# Mutating an antibody Fv against an ArsR family regulator

An arginine projects from a helix of the target, a bacterial DNA-binding transcriptional regulator of the ArsR family, and meets both VH and VL of the starting antibody Fv.

Target sequence: MSAEKYKDSAAVFRAFSDVKRIHIIGMLRRGERCACEILAELEISQPTLSHHMKILCDSGIVLPRKEGKWTHYSISPEGVRHAGNLLKELTDKDA

Starting Fv: VH: EVQLVQSGAEVKKPGASVKVSCKASGYTYKYNFFYWVRQAPGQGLEWIGEIDTSNSIPNFNEKFKSRATLTVDTSTSTAYLELSSLRSEDTAVYYCARMTQEYYWGQGTLVTVSS VL: DIQMTQSPSSLSASVGDRVTITCKASQNIYNNVAWFQQKPGKAPKGLIRSASILLSGVPSRFSGSGSGTDFTLTISSLQPEDFATYYCQQLDSDGLTFGQGTKVEIK

Modelled complex:
């Protein structure tokens, strides 16, 4: 396994390595949410939210959608399936 | 600007195999799947399977799992569906698609299975 | 496997009519529903993803709603180019399932 593949794999699981990001994922399970809704529930600063959303989007777990000047976020079914397959691949006893 | 261009129509005899190609061009997301769907004449859409372009891991509709092979060539951005042990009921238009933020479909490939 | 049941199987409507098509999932799929339009001899065209998000280039007369198991596609004022077959589709961790389709015909 190449160093680049390890780095890509780590980026996927970074989505789940923080309590705030897990909370955000939980919010998005029920449907698409705007940044304003997420800010209101988590009571964090906008720069802090932007940091978390970048990590979530870079992982592939969350997809951004711009609508005018607003960003909306949703769970990526493709990203979730990729992460699940990756977990199995990385921990497979026969690998 | 995203396009999916599929290989041409095929005529096969029962028991043969067919391999359909789907070449993608334009922008795509990092974790992106090719989906394969077919439509028999006068019928609805039927999912065959999908392949993750980042690791070439396929997932199949159980109906096709024993006869279908999905591959991707990342250097040419081309996905392939191979379906073996063809029967007359496999006569259909076969589509590839990408479905992340925007949805793109190939033009379809007619596969006719007749004796 | 998740079953997607559309209704009606067909309908007749006039230009300007409000058209509603429903789709019911056999289990909770949250908002993981897409809607497609297909004309004879053509590939399907995406309309809506995630139950309510309009895809690029899709006219605003199309809208989607619902969550859980019950989903609706609405065309607020039917146009001549909207006579087609419409499919709902789920995309979940287990794969894809399509509804049977709803044919919208000219009255």
């Amino acid at each position: 396994m190449s160093a680049e593949k390890y780095k890509d794999s780590a980026a996927v699981f970074r989505a789940f390595s923080d309590v705030k990001r897990i909370h955000i994922i939980g919010m998005l399970r029920r449907g698409e949410r705007c940044a304003c809704e997420i800010l209101a529930e988590l009571e964090i600063s906008q720069p802090t939210l932007s940091h978390h959303m970048k990590i979530l989007c870079d992982s592939g777990i969350v997809l951004p959608r711009k609508e005018g000047k607003w960003t909306h976020y949703s769970i990526s079914p493709e990203g979730v399936r990729h992460a699940g397959n990756l977990l199995k691949e990385l921990t497979d006893k026969d690998a | 600007e995203v396009q999916l261009v599929q290989s041409g129509a095929e005529v096969k005899k029962p028991g043969a195999s067919v391999k359909v190609s789907c070449k993608a061009s334009g922008y795509t997301y990092k974790y992106n799947f090719f989906y394969w769907v077919r439509q028999a004449p006068g019928q609805g859409l039927e999912w065959i399977g999908e392949i993750d372009t980042s690791n070439s891991i396929p997932n199949f509709n159980e109906k096709f799992k024993s006869r279908a092979t999905l591959t991707v060539d990342t250097s040419t951005s081309t996905a392939y569906l191979e379906l073996s042990s063809l029967r007359s009921e496999d006569t259909a238009v076969y589509y590839c698609a990408r479905m992340t933020q925007e949805y793109y479909w190939g033009q379809g490939t007619l596969v006719t299975v007749s004796s | 496997d998740i079953q997607m049941t559309q209704s009606p199987s067909s309908l007749s409507a006039s230009v300007g009519d409000r058209v509603t098509i429903t789709c019911k999932a056999s289990q909770n799929i949250y908002n993981n529903v897409a809607w497609f339009q297909q004309k004879p001899g053509k590939a399907p065209k995406g309309l809506i993803r995630s139950a309510s998000i309009l895809l690029s280039g899709v006219p605003s007369r199309f809208s989607g709603s619902g969550s859980g198991t019950d989903f609706t596609l609405t065309i607020s004022s039917l146009q001549p180019e909207d006579f087609a077959t419409y499919y709902c589709q789920q995309l979940d961790s287990d794969g894809l399932t399509f509804g049977q389709g709803t044919k919208v015909e000219i009255k």

All structures and binding outcomes here are computational estimates, and none has been measured. Numbering is sequential along each chain, with binder residues labelled VH or VL.

## Round 1: VH threonine 100 to serine

In CDR-H3, VH Thr100 rests against target Leu63 and hydrogen-bonds to target Glu78. If serine is engineered in, the target is predicted to find the binder a looser partner. No reliable pose emerges, so contacts cannot explain why. The starting design stays.

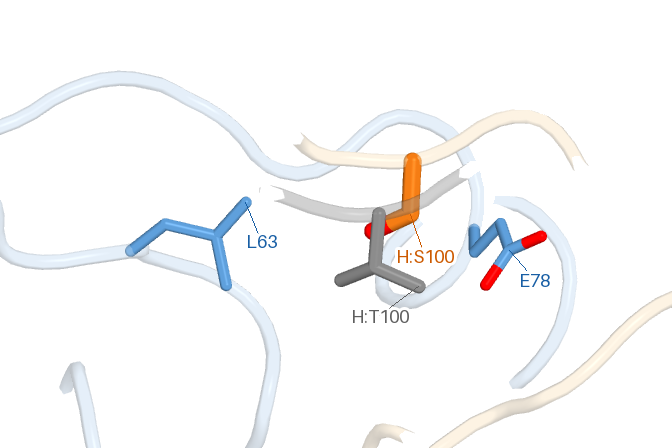
VH threonine 100 to serine, with the old side chain gray, the new one orange, and target Leu63 and Glu78 blue. The close-ups each come from a single predicted structure, whose polar contacts are dashed; the text goes by what most predictions agree on, which may be fewer bonds.

## Round 2: VH asparagine 55 to leucine

VH Asn55, in CDR-H2, only grazes target His82. Once leucine is introduced, predicted binding becomes tighter, making this the best design so far. Leucine lies against target His82, Asn85 and Leu86, while VH Asp52 gains a hydrogen bond to that asparagine. Burying nonpolar surface along the helix probably helps.

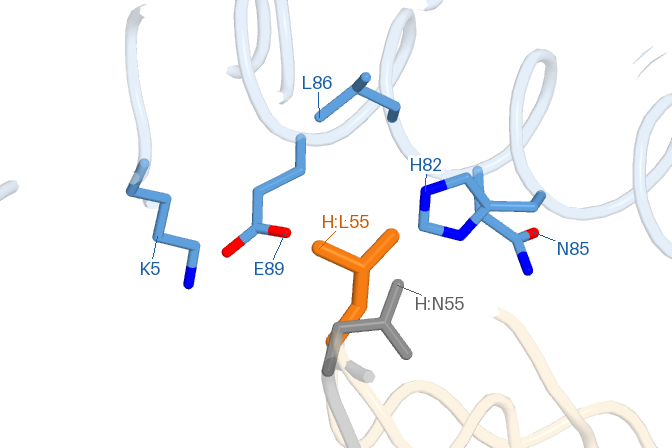
VH asparagine 55 to leucine, with target Lys5, His82, Asn85, Leu86 and Glu89.

## Round 3: VH phenylalanine 33 to isoleucine

In CDR-H1, VH Phe33 packs against target Glu78, Arg81 and His82. For the isoleucine variant, we'd expect far weaker binding than for the best design so far. Its pose is uncertain, but a smaller, branched side chain probably cannot cover the same surface as the ring. Phenylalanine stays.

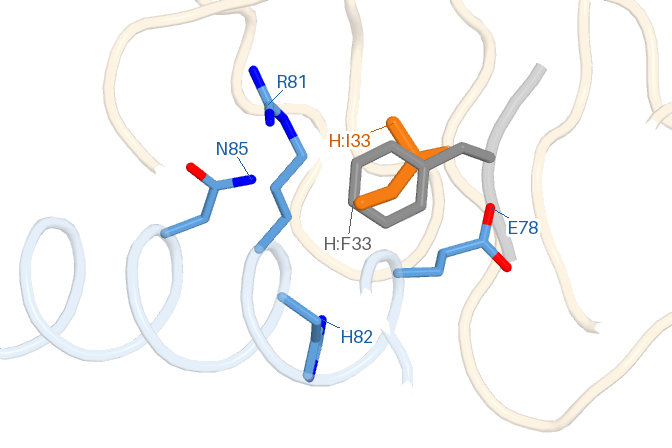
VH phenylalanine 33 to isoleucine, with target Glu78, Arg81, His82 and Asn85.

## Round 4: VH phenylalanine 33 to valine and isoleucine 57 to methionine

The same ring changes alongside VH Ile57, a CDR-H2 residue touching target Asn85 and Glu89. If both mutations are made, the target is expected to find a much looser partner, and neither is kept. The complex cannot be modelled reliably. Losing the ring is again a plausible cause, though methionine may contribute.

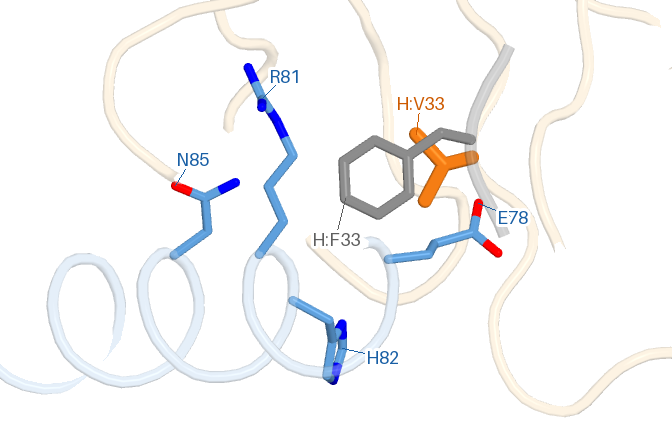
VH phenylalanine 33 to valine, with target Glu78, Arg81, His82 and Asn85.

## Round 5: VH tyrosine 29 to phenylalanine and tyrosine 35 to asparagine

Within CDR-H1, VH Tyr29 touches target Leu63, while VH Tyr35 packs against and hydrogen-bonds to target Glu78. Once both are replaced, modelled binding becomes far weaker, so the tyrosines stay. Neither replacement holds a consistent target contact, although VH Glu50 gains packing against target Arg81. Asparagine may be too short to reach the glutamate, but either mutation could be responsible.

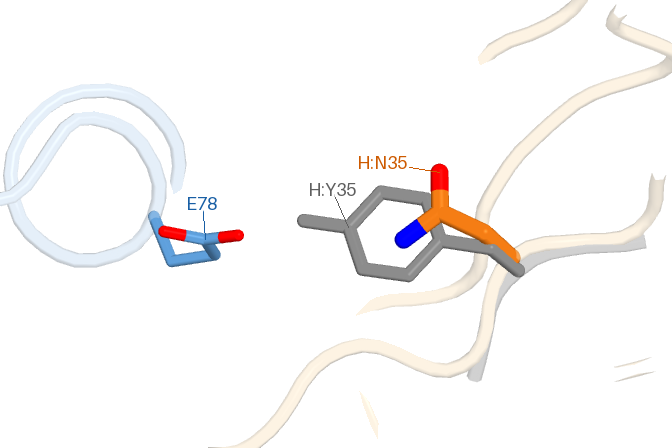
VH tyrosine 35 to asparagine, with target Glu78.

## Round 6: VH aspartate 52 to asparagine and isoleucine 57 to asparagine

In CDR-H2, VH Asp52 hydrogen-bonds to target His82 and Asn85, and VH Ile57 lies against target Asn85 and Glu89. For this variant, we'd expect much weaker binding, and it is dropped.

VH Asn52 keeps only the histidine bond, and VH Asn57 merely brushes target Glu89. Despite new contacts elsewhere, VH Lys30 loses a salt bridge with target Asp8, and VH Thr100 its bond to target Glu78. These combined losses may explain the decline.

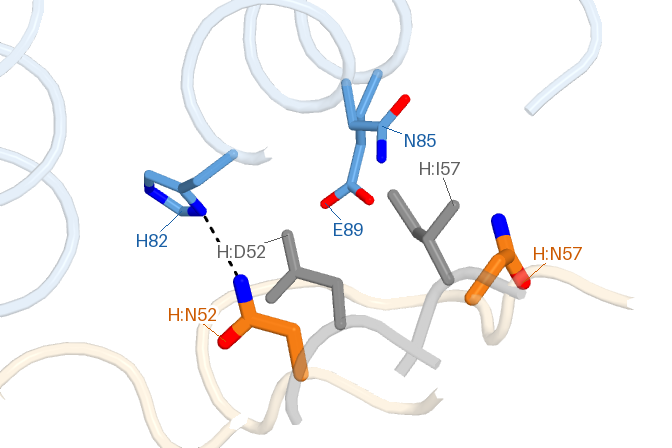
VH aspartate 52 to asparagine and isoleucine 57 to asparagine, with target His82, Asn85 and Glu89.

## Round 7: VH leucine 55 to asparagine and isoleucine 57 to valine

Together, these CDR-H2 residues cover target His82, Asn85, Leu86 and Glu89. If both are changed, the target is predicted to find a looser partner, so neither mutation carries forward. Asparagine makes only glancing contacts, valine retains just target Asn85, and VH Asp52 loses its bond to that residue. Undoing round 2 is the likely cost, though valine may share it.

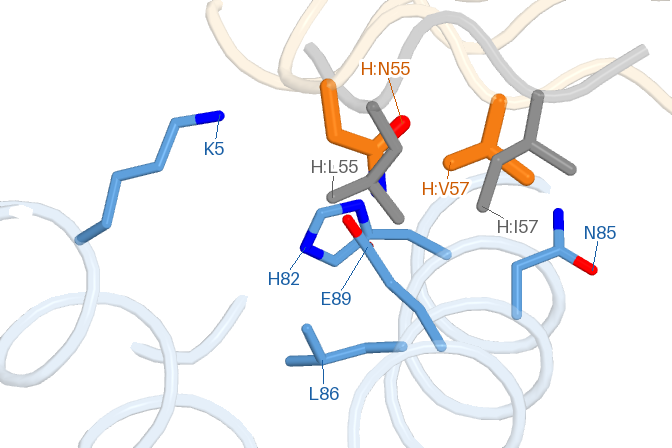
VH leucine 55 to asparagine and isoleucine 57 to valine, with target Lys5, His82, Asn85, Leu86 and Glu89.

## Round 8: VL isoleucine 53 to threonine and leucine 91 to valine

VL Ile53 in CDR-L2 touches target Glu32 and Arg65, and VL Leu91 in CDR-L3 touches target Pro77 and Arg81. Once both mutations are introduced, predicted binding is about the same, and they are not kept. Both smaller side chains scarcely reach those partners, suggesting that this packing contributes little or that opposing effects cancel.

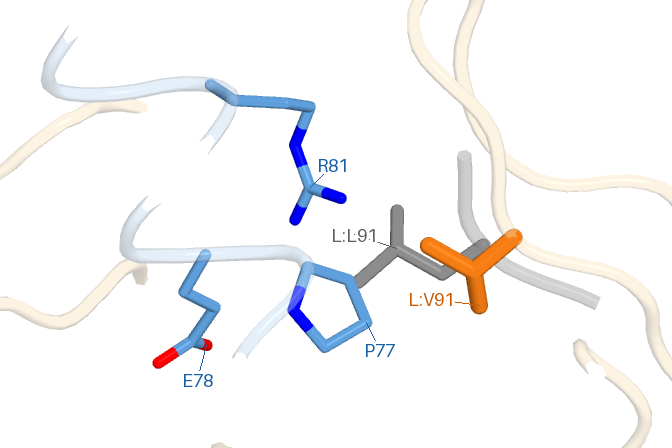
VL leucine 91 to valine, with target Pro77, Glu78 and Arg81.

## Round 9: VH serine 54 to leucine

VH Ser54, in CDR-H2, skims target Lys5 and His82. For the leucine variant, we'd expect binding on par with the best design so far. Leucine settles against the histidine, which may already be too well covered for extra packing to help. Serine stays.

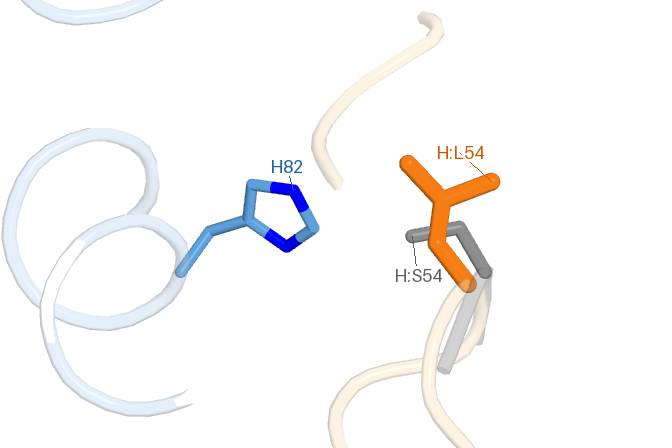
VH serine 54 to leucine, with target His82.

## Round 10: VL tyrosine 30 to glycine and leucine 91 to valine

In CDR-L1, VL Tyr30 leans on and hydrogen-bonds to target Arg29, while VL Leu91 meets target Pro77 and Arg81. If both mutations are engineered in, the target is predicted to find a tighter partner, and both carry forward.

Glycine makes no lasting target contact, and valine packs only against the proline. The contacts do not explain the gain, and neither mutation can be credited alone.

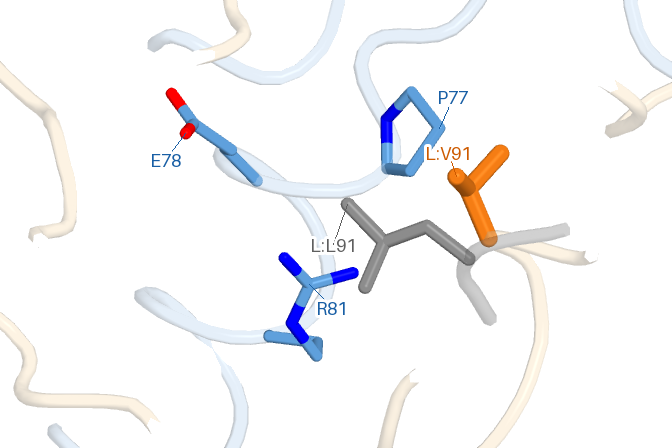
VL leucine 91 to valine, with target Pro77, Glu78 and Arg81.

## Round 11: VH isoleucine 57 to lysine

VH Ile57 now rests against target Asn85. Once lysine is introduced, modelled binding is neither appreciably tighter nor weaker, and the mutation is not adopted. Lysine keeps the contact, its hydrocarbon stem presumably standing in for isoleucine.

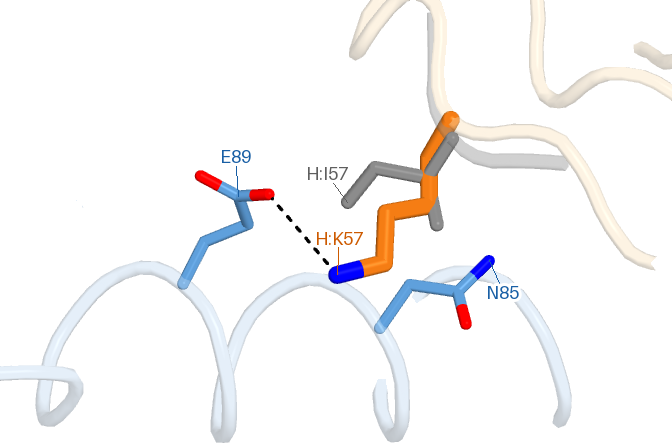
VH isoleucine 57 to lysine, with target Asn85 and Glu89.

## Round 12: VH tyrosine 35 to arginine

Here VH Tyr35 hydrogen-bonds to target Glu78 and Arg81 and packs against the glutamate. For the arginine variant, we'd expect roughly unchanged binding, so tyrosine stays. Arginine forms a salt bridge with target Glu78 but approaches the positive target Arg81, and VH Thr100 loses its bond to the glutamate. Gain and costs plausibly cancel.

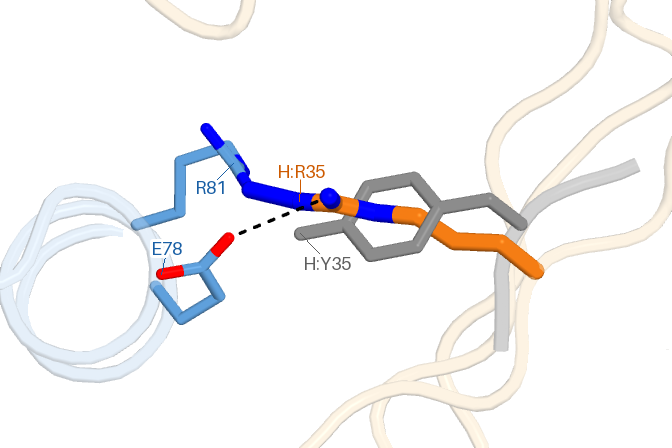
VH tyrosine 35 to arginine, with target Glu78 and Arg81.

## Round 13: VH isoleucine 57 to lysine and threonine 100 to serine

VH Ile57 touches target Asn85, while VH Thr100 touches target Leu63 and bonds to target Glu78. If the mutations are made together, the target is expected to find a tighter partner, and both are kept.

Lysine preserves its position's contact, while serine hardly reaches either partner. VH Lys30 trades its salt bridge with target Asp8 for a hydrogen bond to the backbone of target Asp58. VL Asn32 gains packing against target Pro77, and VH Tyr35 loses packing against target Glu78.

Lysine alone is predicted to be neutral, and serine alone unfavorable in the starting design. Serine's effect therefore seems to depend on the surrounding mutations, perhaps through a small shift in pose.

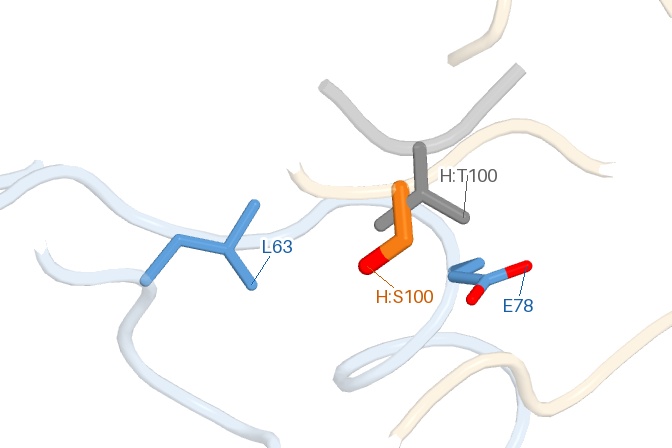
VH threonine 100 to serine, with target Leu63 and Glu78.

## Round 14: VH asparagine 32 to arginine

In CDR-H1, VH Asn32 touches target His82 and makes a backbone hydrogen bond to target Glu78. Once arginine is introduced, predicted binding becomes tighter, giving a new best design so far. Arginine keeps those contacts, packs against the glutamate, and adds hydrogen bonds to the histidine and the backbone of target Ser59. Its length probably brings hydrogen-bond donors to partners that asparagine cannot reach.

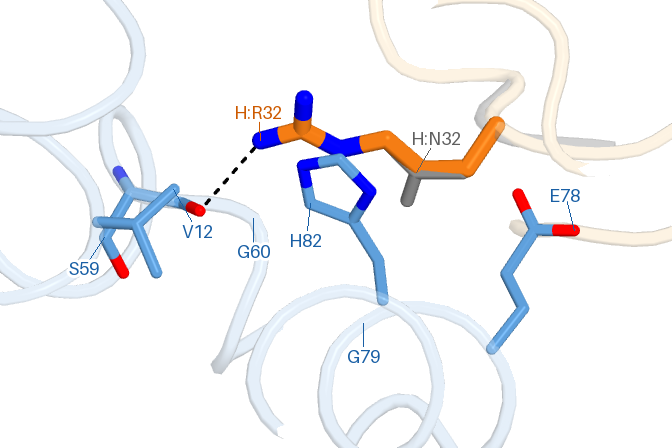
VH asparagine 32 to arginine, with target Val12, Ser59, Gly60, Glu78, Gly79 and His82.

## Round 15: VL isoleucine 53 to arginine

VL Ile53 now lies against target Glu32. For the arginine variant, we'd expect far weaker binding, so isoleucine stays. The new side chain presses against the positive target Arg65. Meanwhile, VL Asn32 leaves target Pro77, and hydrogen bonds vanish from VL Arg49 to target Ser74 and from the VL Val91 backbone to target Arg81. Charge repulsion may displace VL, consistent with the apparent tolerance of neutral threonine in round 8.

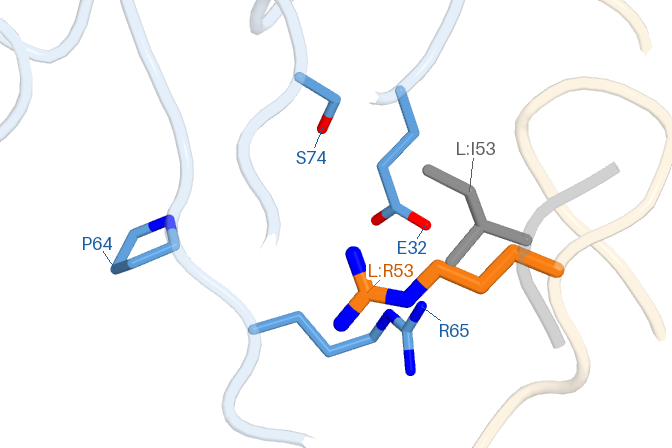
VL isoleucine 53 to arginine, with target Glu32, Pro64, Arg65 and Ser74.

## What this target wants from a binder

The best design overall comes from round 14, with a confidently modelled interface and predicted binding far stronger than at the start. It carries VH Arg32, Leu55, Lys57 and Ser100, plus VL Gly30 and Val91.

Final Fv: VH: EVQLVQSGAEVKKPGASVKVSCKASGYTYKYRFFYWVRQAPGQGLEWIGEIDTSLSKPNFNEKFKSRATLTVDTSTSTAYLELSSLRSEDTAVYYCARMSQEYYWGQGTLVTVSS VL: DIQMTQSPSSLSASVGDRVTITCKASQNIGNNVAWFQQKPGKAPKGLIRSASILLSGVPSRFSGSGSGTDFTLTISSLQPEDFATYYCQQVDSDGLTFGQGTKVEIK

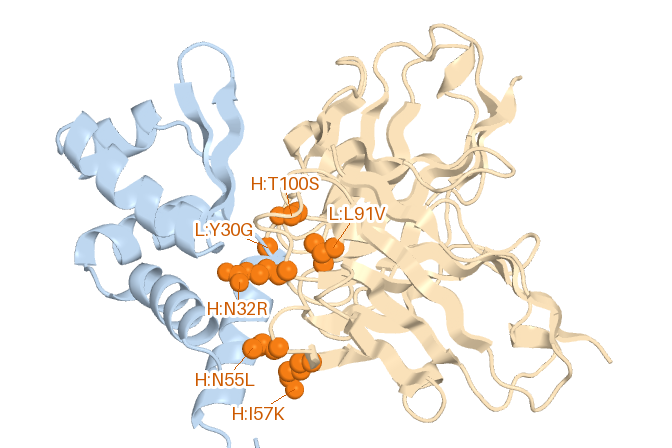
The final complex, with the target pale blue, the binder pale orange, and side chains that differ from the start as orange spheres.

The predictions favor a binder centred on the target helix bearing Glu78, Arg81, His82 and Asn85. The clearest preferences are a long hydrogen-bond donor at VH 32, an aromatic ring at VH 33 and a nonpolar leucine at VH 55. Around these, VH Tyr35 and Asp52 supply hydrogen bonds, VH Glu50 pairs with target Arg81, and VL Val91 and Leu96 pack against target Pro77 and Arg81, respectively. The mutations at VL 30 and 91, and at VH 57 and 100, are supported only as pairs.

The predictions disfavor smaller aliphatic residues at VH 33 and a positive charge at VL 53, beside target Arg65. Less certainly, because the evidence comes from double mutations, they also disfavor asparagine at VH 35, 52 or 57.